# Fitting a minibinder to the lipoprotein Blc

How can a small protein cover exposed aromatic rings while also satisfying the charges and backbone groups beside them? That was the problem at this site on Blc, an outer membrane lipoprotein of Vibrio cholerae serotype O1, where greasy loops adjoin strands of mixed polarity. All structures and outcomes here were computed by a predictive model, and real binding may differ.

Target sequence: CLGMPESVKPVSDFELNNYLGKWYEVARLDHSFERGLSQVTAEYRVRNDGGISVLNRGYSEEKGEWKEAEGKAYFVNGSTDGYLKVSFFGPFYGSYVVFELDRENYSYAFVSGPNTEYLWLLSRTPTVERGILDKFIEMSKERGFDTNRLIYVQQQ

Starting binder, 86 residues: SFFYREAKEIMVAALLNAVAREEFFGFGVPPDLDPDVDDLDEADMRSYMKRVVEDDPDLTDEQVDNLSLDELKRLFREVLEEVRAQ

Backbone model:
Amino acid sequence: CLGMPESVKPVSDFELNNYLGKWYEVARLDHSFERGLSQVTAEYRVRNDGGISVLNRGYSEEKGEWKEAEGKAYFVNGSTDGYLKVSFFGPFYGSYVVFELDRENYSYAFVSGPNTEYLWLLSRTPTVERGILDKFIEMSKERGFDTNRLIYVQQQ
Amino acid sequence: SFFYREAKEIMVAALLNAVAREEFFGFGVPPDLDPDVDDLDEADMRSYMKRVVEDDPDLTDEQVDNLSLDELKRLFREVLEEVRAQ
Repeated sequence: CLGMPESVKPVSDFELNNYLGKWYEVARLDHSFERGLSQVTAEYRVRNDGGISVLNRGYSEEKGEWKEAEGKAYFVNGSTDGYLKVSFFGPFYGSYVVFELDRENYSYAFVSGPNTEYLWLLSRTPTVERGILDKFIEMSKERGFDTNRLIYVQQQ
Repeated sequence: SFFYREAKEIMVAALLNAVAREEFFGFGVPPDLDPDVDDLDEADMRSYMKRVVEDDPDLTDEQVDNLSLDELKRLFREVLEEVRAQ
């Protein structure tokens, strides 16, 4: 089902055109679908149907090979609300909630899934400044995420 | 019918594999599958079925297209109930 943690609120005044393109996953709460992956990226483009094309890539250190997943995303409450739903498989969607965003340059984003087990720090660059990382940890802890379990993704 | 039962078994297996899959799903997609079937998009349902059955030599895209919307919803409801029972 869709949804978000109780204390997570989507950003307002979201501008999709500024969010398109490539994002690096700088940090995550780990799940089996990403376990062992480095150099994880997502790329977002506009679809002909008004939705968003999603291409995720990651490198499996164990297998020595790249993995890809193609999906689609749509806004749940309209295009200026940072609450989206994403599908990589059929009609089945999960939550993608942007709860903090660099409003000036769209250079970083804090993303929640449907509950406090799903959390990502995304950035236009492979690394982020310490101040942005500290902000991510603080805001995530305030919202009930277990930041001690964060994986900091190798991006080289 | 044979198609309906066979498609159901394949879809259950595909969803269980997708849930248990250690492969990359991408951001924001949880393994929980509990949608209201009446809210699912018809084109998404048909596209999913076609992808899931494509490797089975006895099942065809035409058979998927011949299911009514009511039959599609019933099938998805049964599939999701079985997956959730796991």

Initially, the binder's Leu15, Tyr48, Phe76 and their neighbors surrounded the target loop from Phe89 to Phe92, while its Asp44 paired with target Lys72. Each variant made swaps in the template, the best binder up to that point.

1. L33M, D34F and F76W left the modelled interaction about as strong as before. Binder Met33 still lay against target Phe92, and Trp76 covered target Pro91 and Phe92 as phenylalanine had. Binder Phe34 found no stable partner, so the added bulk reached nothing new.

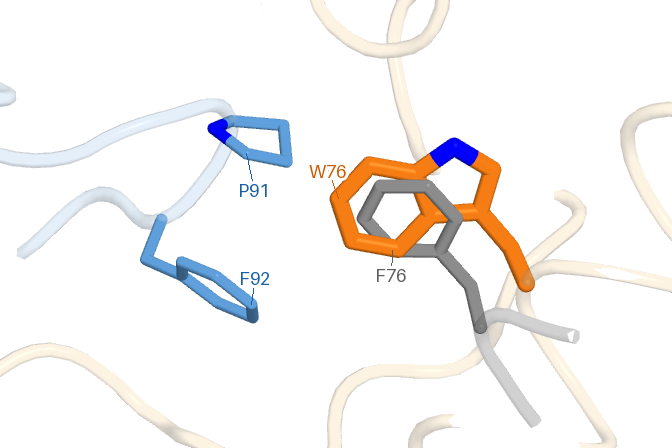
F76W beside target Pro91 and Phe92, with the old side chain gray, the new one orange and target residues blue. The close-ups each come from a single predicted structure, whose polar contacts are dashed; the discussion ignores those that don't recur across predictions.

2. F25S and Y48F brought a predicted gain. Binder Ser25 gave up close packing against target Phe33, while Phe48 kept its contacts with target Phe89, Gly90 and Pro91 and added Phe92. Fuller coverage of this nonpolar loop may have helped, although neither swap was tested alone. This variant became the template.

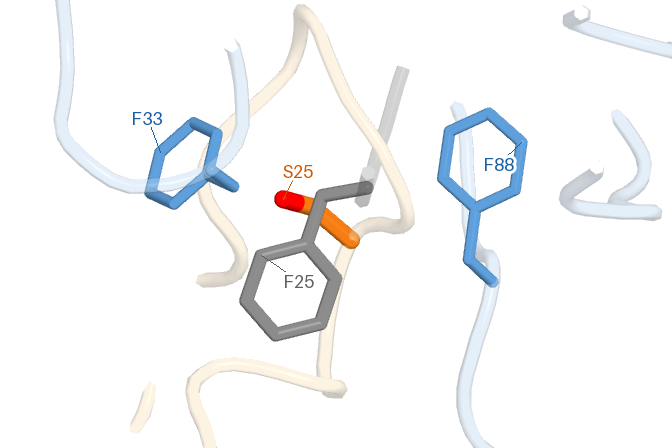
F25S with target Phe33 and Phe88.

3. With F24K and S25A, predicted strength held steady. Binder Lys24 only grazed the target, like the phenylalanine before it, and Ala25 settled against target Lys67 and Glu68. New hydrogen bonds formed nearby to no evident benefit, and the template was kept.

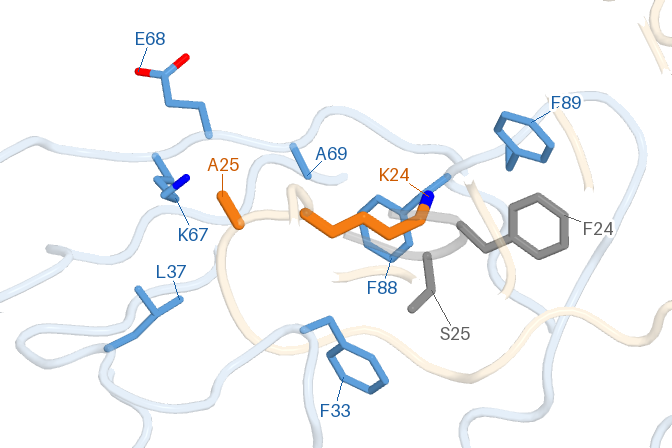
S25A and F24K near target Phe33, Lys67 and Glu68, with the old binder laid onto the new pose.

4. E22S and P35V made no appreciable difference to the modelled interaction. Binder position 22 stayed at the fringe of target Ser32 and Phe33, and Val35 took over proline's contact with target Phe92, plausibly because both are small and nonpolar. Neither swap was retained.

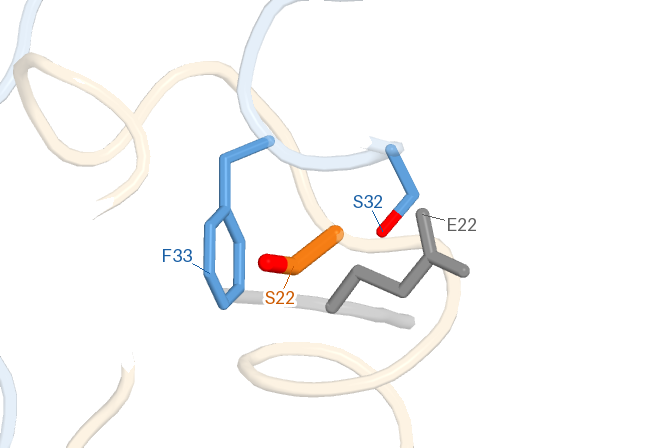
E22S with target Ser32 and Phe33.

5. E22K, F24K and D44E produced a large predicted gain. Binder Glu44 kept the salt bridge to target Lys72 and the hydrogen bond to Tyr93, and its longer chain now packed against both. Binder Lys24 lay along target Phe33, Arg35 and Leu37, hydrogen bonding to the Arg35 backbone, while Lys22 had no lasting contact. Glutamate's reach is a plausible contributor, but credit cannot be divided, and F24K had already appeared in a neutral variant. All three swaps entered the template.

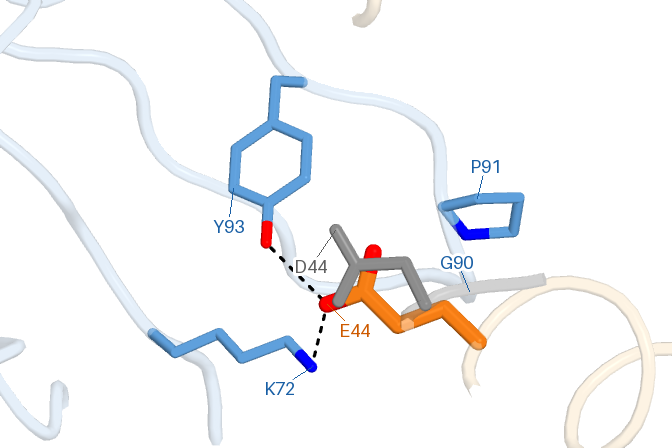
D44E among target Lys72, Gly90, Pro91 and Tyr93.

6. After R21I, S25N and L80I, the modelled interaction got weaker. Binder Ile21 lost arginine's packing against target Phe33, Asn25 hydrogen bonded to target Lys63 and Lys67, and Ile80 stayed on target Phe92. Meanwhile, binder Phe27 lost its backbone hydrogen bond to target Asn56 and left Tyr96 and Trp120. These losses may have outweighed the new bonds, and the template stood.

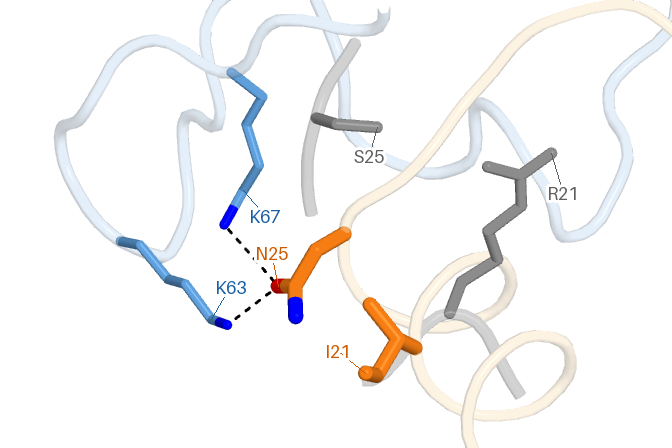
S25N and R21I with target Lys63 and Lys67, the old binder superimposed on the new pose.

7. A18F, P31I and D32I led to a large predicted loss and were dropped. In the template, Ala18 touched target Phe89, Pro31 met target Phe92, and Asp32 hydrogen bonded to the backbone of target Cys1 and Leu2. An isoleucine side chain cannot make such bonds, but the variant could not be placed reliably, leaving the cause uncertain.

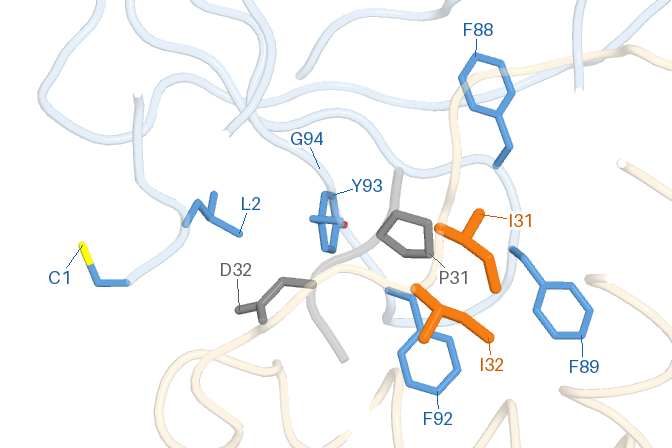
P31I and D32I with target Cys1, Leu2, Phe92 and Tyr93.

8. R5N, K24M and D32S weakened the modelled interaction. Binder Met24 lacked lysine's bond to target Arg35 and moved to target Phe89 and Phe92 as the binder shifted. Binder Ser32 still bonded to target Cys1 and Tyr93 but lost Leu2, and position 5 remained uninvolved. Binder Phe27 again lost its bond to target Asn56. Giving up these polar anchors may have been costly, so far as the contacts suggest. The template was unchanged.

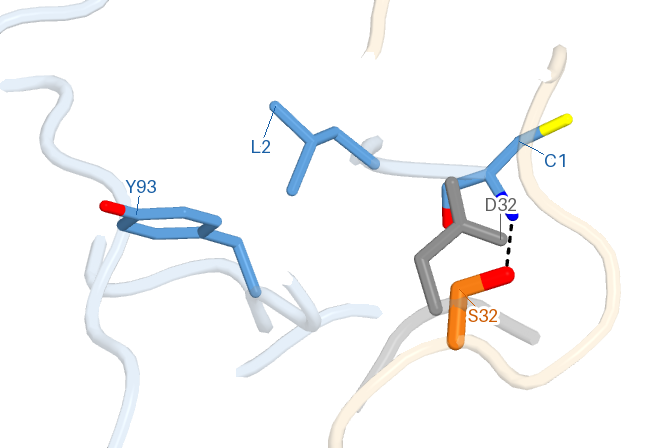
D32S beside target Cys1, Leu2 and Tyr93.

9. A18W, G26K and P30Y made the modelled interaction much weaker. Binder Trp18 stayed on target Phe89, Lys26 reached target Leu37 and Lys67, and Tyr30 kept target Tyr118 but traded Pro114 for Phe33. The binder moved, separating its Leu15 from target Phe89 and breaking the Phe27 bond to target Asn56. Replacing glycine and proline may have disturbed the shape of the binder's loop. None was kept.

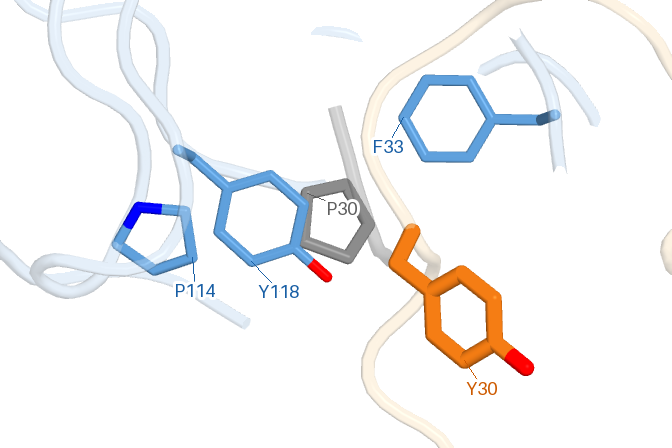
P30Y with target Phe33, Pro114 and Tyr118.

10. For L15S, R21F and F76V, the predicted loss was large, and the template stayed. No dependable arrangement emerged. Binder Leu15 and Phe76 had together covered target Phe89, Pro91 and Phe92, so shrinking both probably removed useful nonpolar surface. Replacing Arg21, which had rested on target Phe33, could also have mattered.

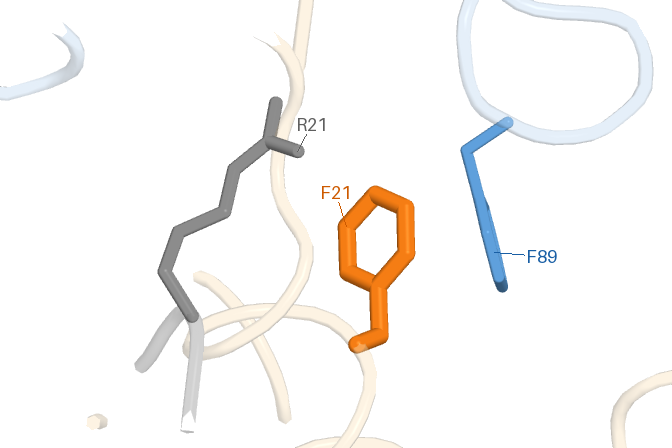
R21F with target Phe89, the old binder overlaid on the new pose.

11. N17D, K22L and F48Y gave a slight predicted gain. In a shifted pose, binder Leu22 packed against target Phe88 and Phe89, a natural match for leucine where lysine had found no partner. Binder Val19 also reached Phe89, while Tyr48 let go of it and Asp17 stayed clear of the target. Binder Phe27 exchanged target Tyr96 and Trp120 for Leu37 and Val40, suggesting that it did not need those aromatic partners. This became the template.

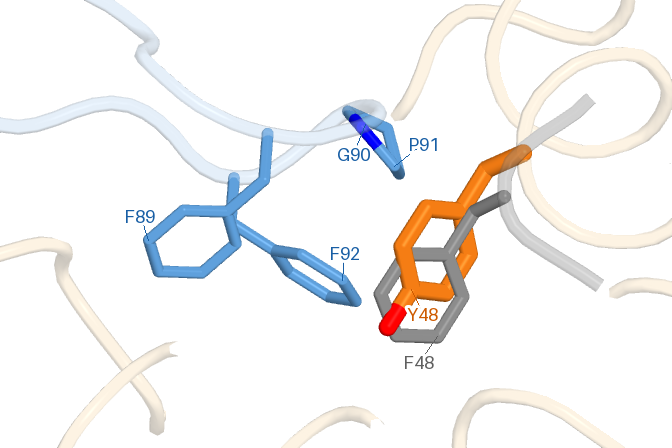
F48Y against target Phe89, Gly90, Pro91 and Phe92.

12. L22F, P30F and L40I sharply weakened the modelled interaction and were set aside. Binder positions 22 and 40 kept their partners, but Phe30 lost target Pro114. Further along the loop, binder Asp32 and Asp34 lost their hydrogen bonds to target Cys1. Proline's rigidity may have helped hold that stretch in place.

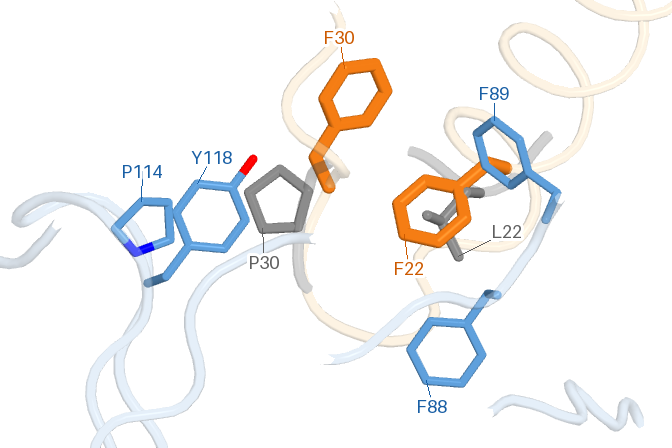
P30F and L22F with target Phe88, Phe89, Pro114 and Tyr118.

13. E23N, S25Q and D32V caused a large predicted loss, leaving the template as it was. The new complex was too uncertain to read. Binder Glu23 and Ser25 had only brushed the target, so the likelier culprit was removing the Asp32 carboxylate from beside the backbone of target Cys1 and Leu2.

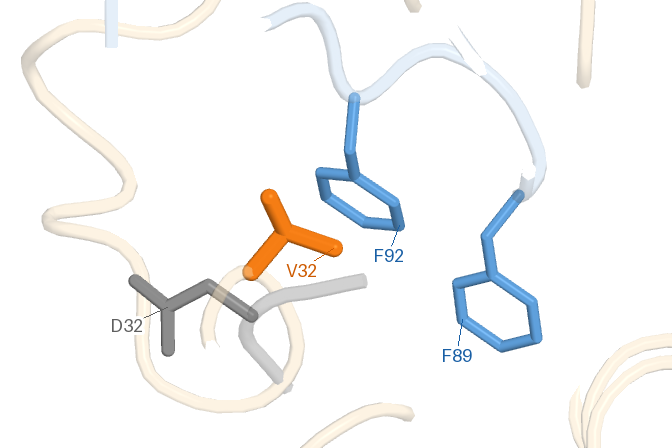
D32V with target Phe89 and Phe92, the old binder laid onto the new pose.

14. With E6R, V29H and D44E reversed (E44D), the modelled interaction became far weaker, and no trustworthy placement resulted. Binder Glu6 had been outside the interface, whereas Val29 had nestled against target Gly94, Tyr96 and Trp120. Histidine may have been too large or polar there. Asp44 had reached target Lys72 in earlier designs, though with less packing than glutamate. The swaps were discarded.

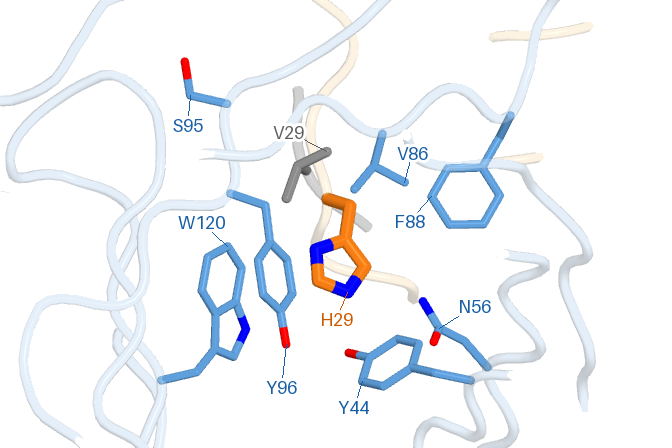
V29H among target Val86, Phe88, Tyr96 and Trp120.

15. V19E, Y48F and E54K resulted in a large predicted loss and were not adopted. Binder Glu19 abandoned valine's contact with target Phe89, Phe48 gained Phe89 but lost target Gly90 and Phe92, and position 54 stayed unengaged. Because Phe48 had served in earlier templates, putting a charge at nonpolar position 19 seemed the likelier cause.

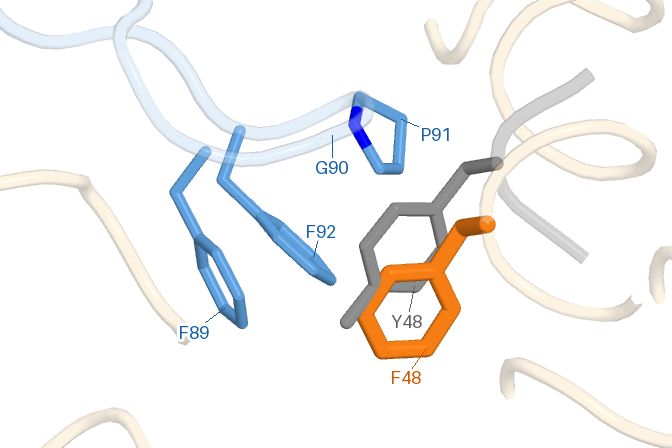
Y48F beside target Phe89, Gly90, Pro91 and Phe92.

Variant 11 was the best overall, differing from the start by N17D, E22L, F24K, F25S and D44E. Its modelled interaction was far stronger than the starting binder's, with moderate confidence in the interface.

Final sequence: SFFYREAKEIMVAALLDAVARLEKSGFGVPPDLDPDVDDLDEAEMRSYMKRVVEDDPDLTDEQVDNLSLDELKRLFREVLEEVRAQ

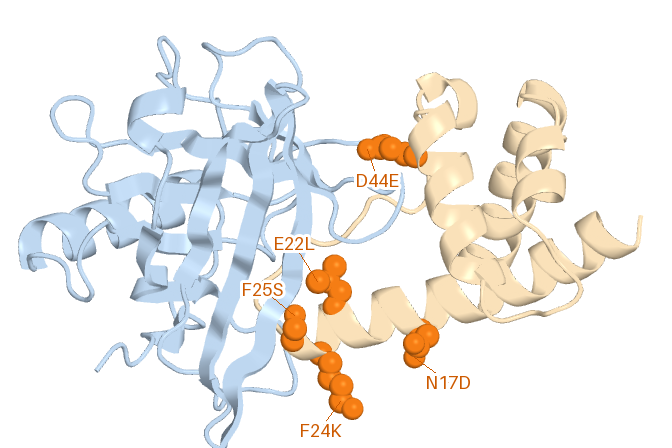
The final complex, with the target pale blue, the binder pale orange and side chains that differ from the start as orange spheres.

The predictions favored broad nonpolar cover for the target loop from Phe88 to Phe92: aliphatic side chains at binder positions 15, 18, 19, 22, 40, 45 and 80, and aromatic rings at 48 and 76. In the binder's loop, they favored Phe27 with its backbone bonded to target Asn56, compact Val29 against target Tyr96 and Trp120, and prolines at 30 and 31. The preferred polar anchors were Asp32 at the target's amino terminus and Glu44 at target Lys72 and Tyr93, accompanied by Lys24 near target Ser32 and Glu34.

Since swaps came in groups, the cautions remain inferences. The predictions argued against shrinking binder Leu15 and Phe76 together, charging position 19, enlarging 29 or 30, and removing the carboxylate at 32.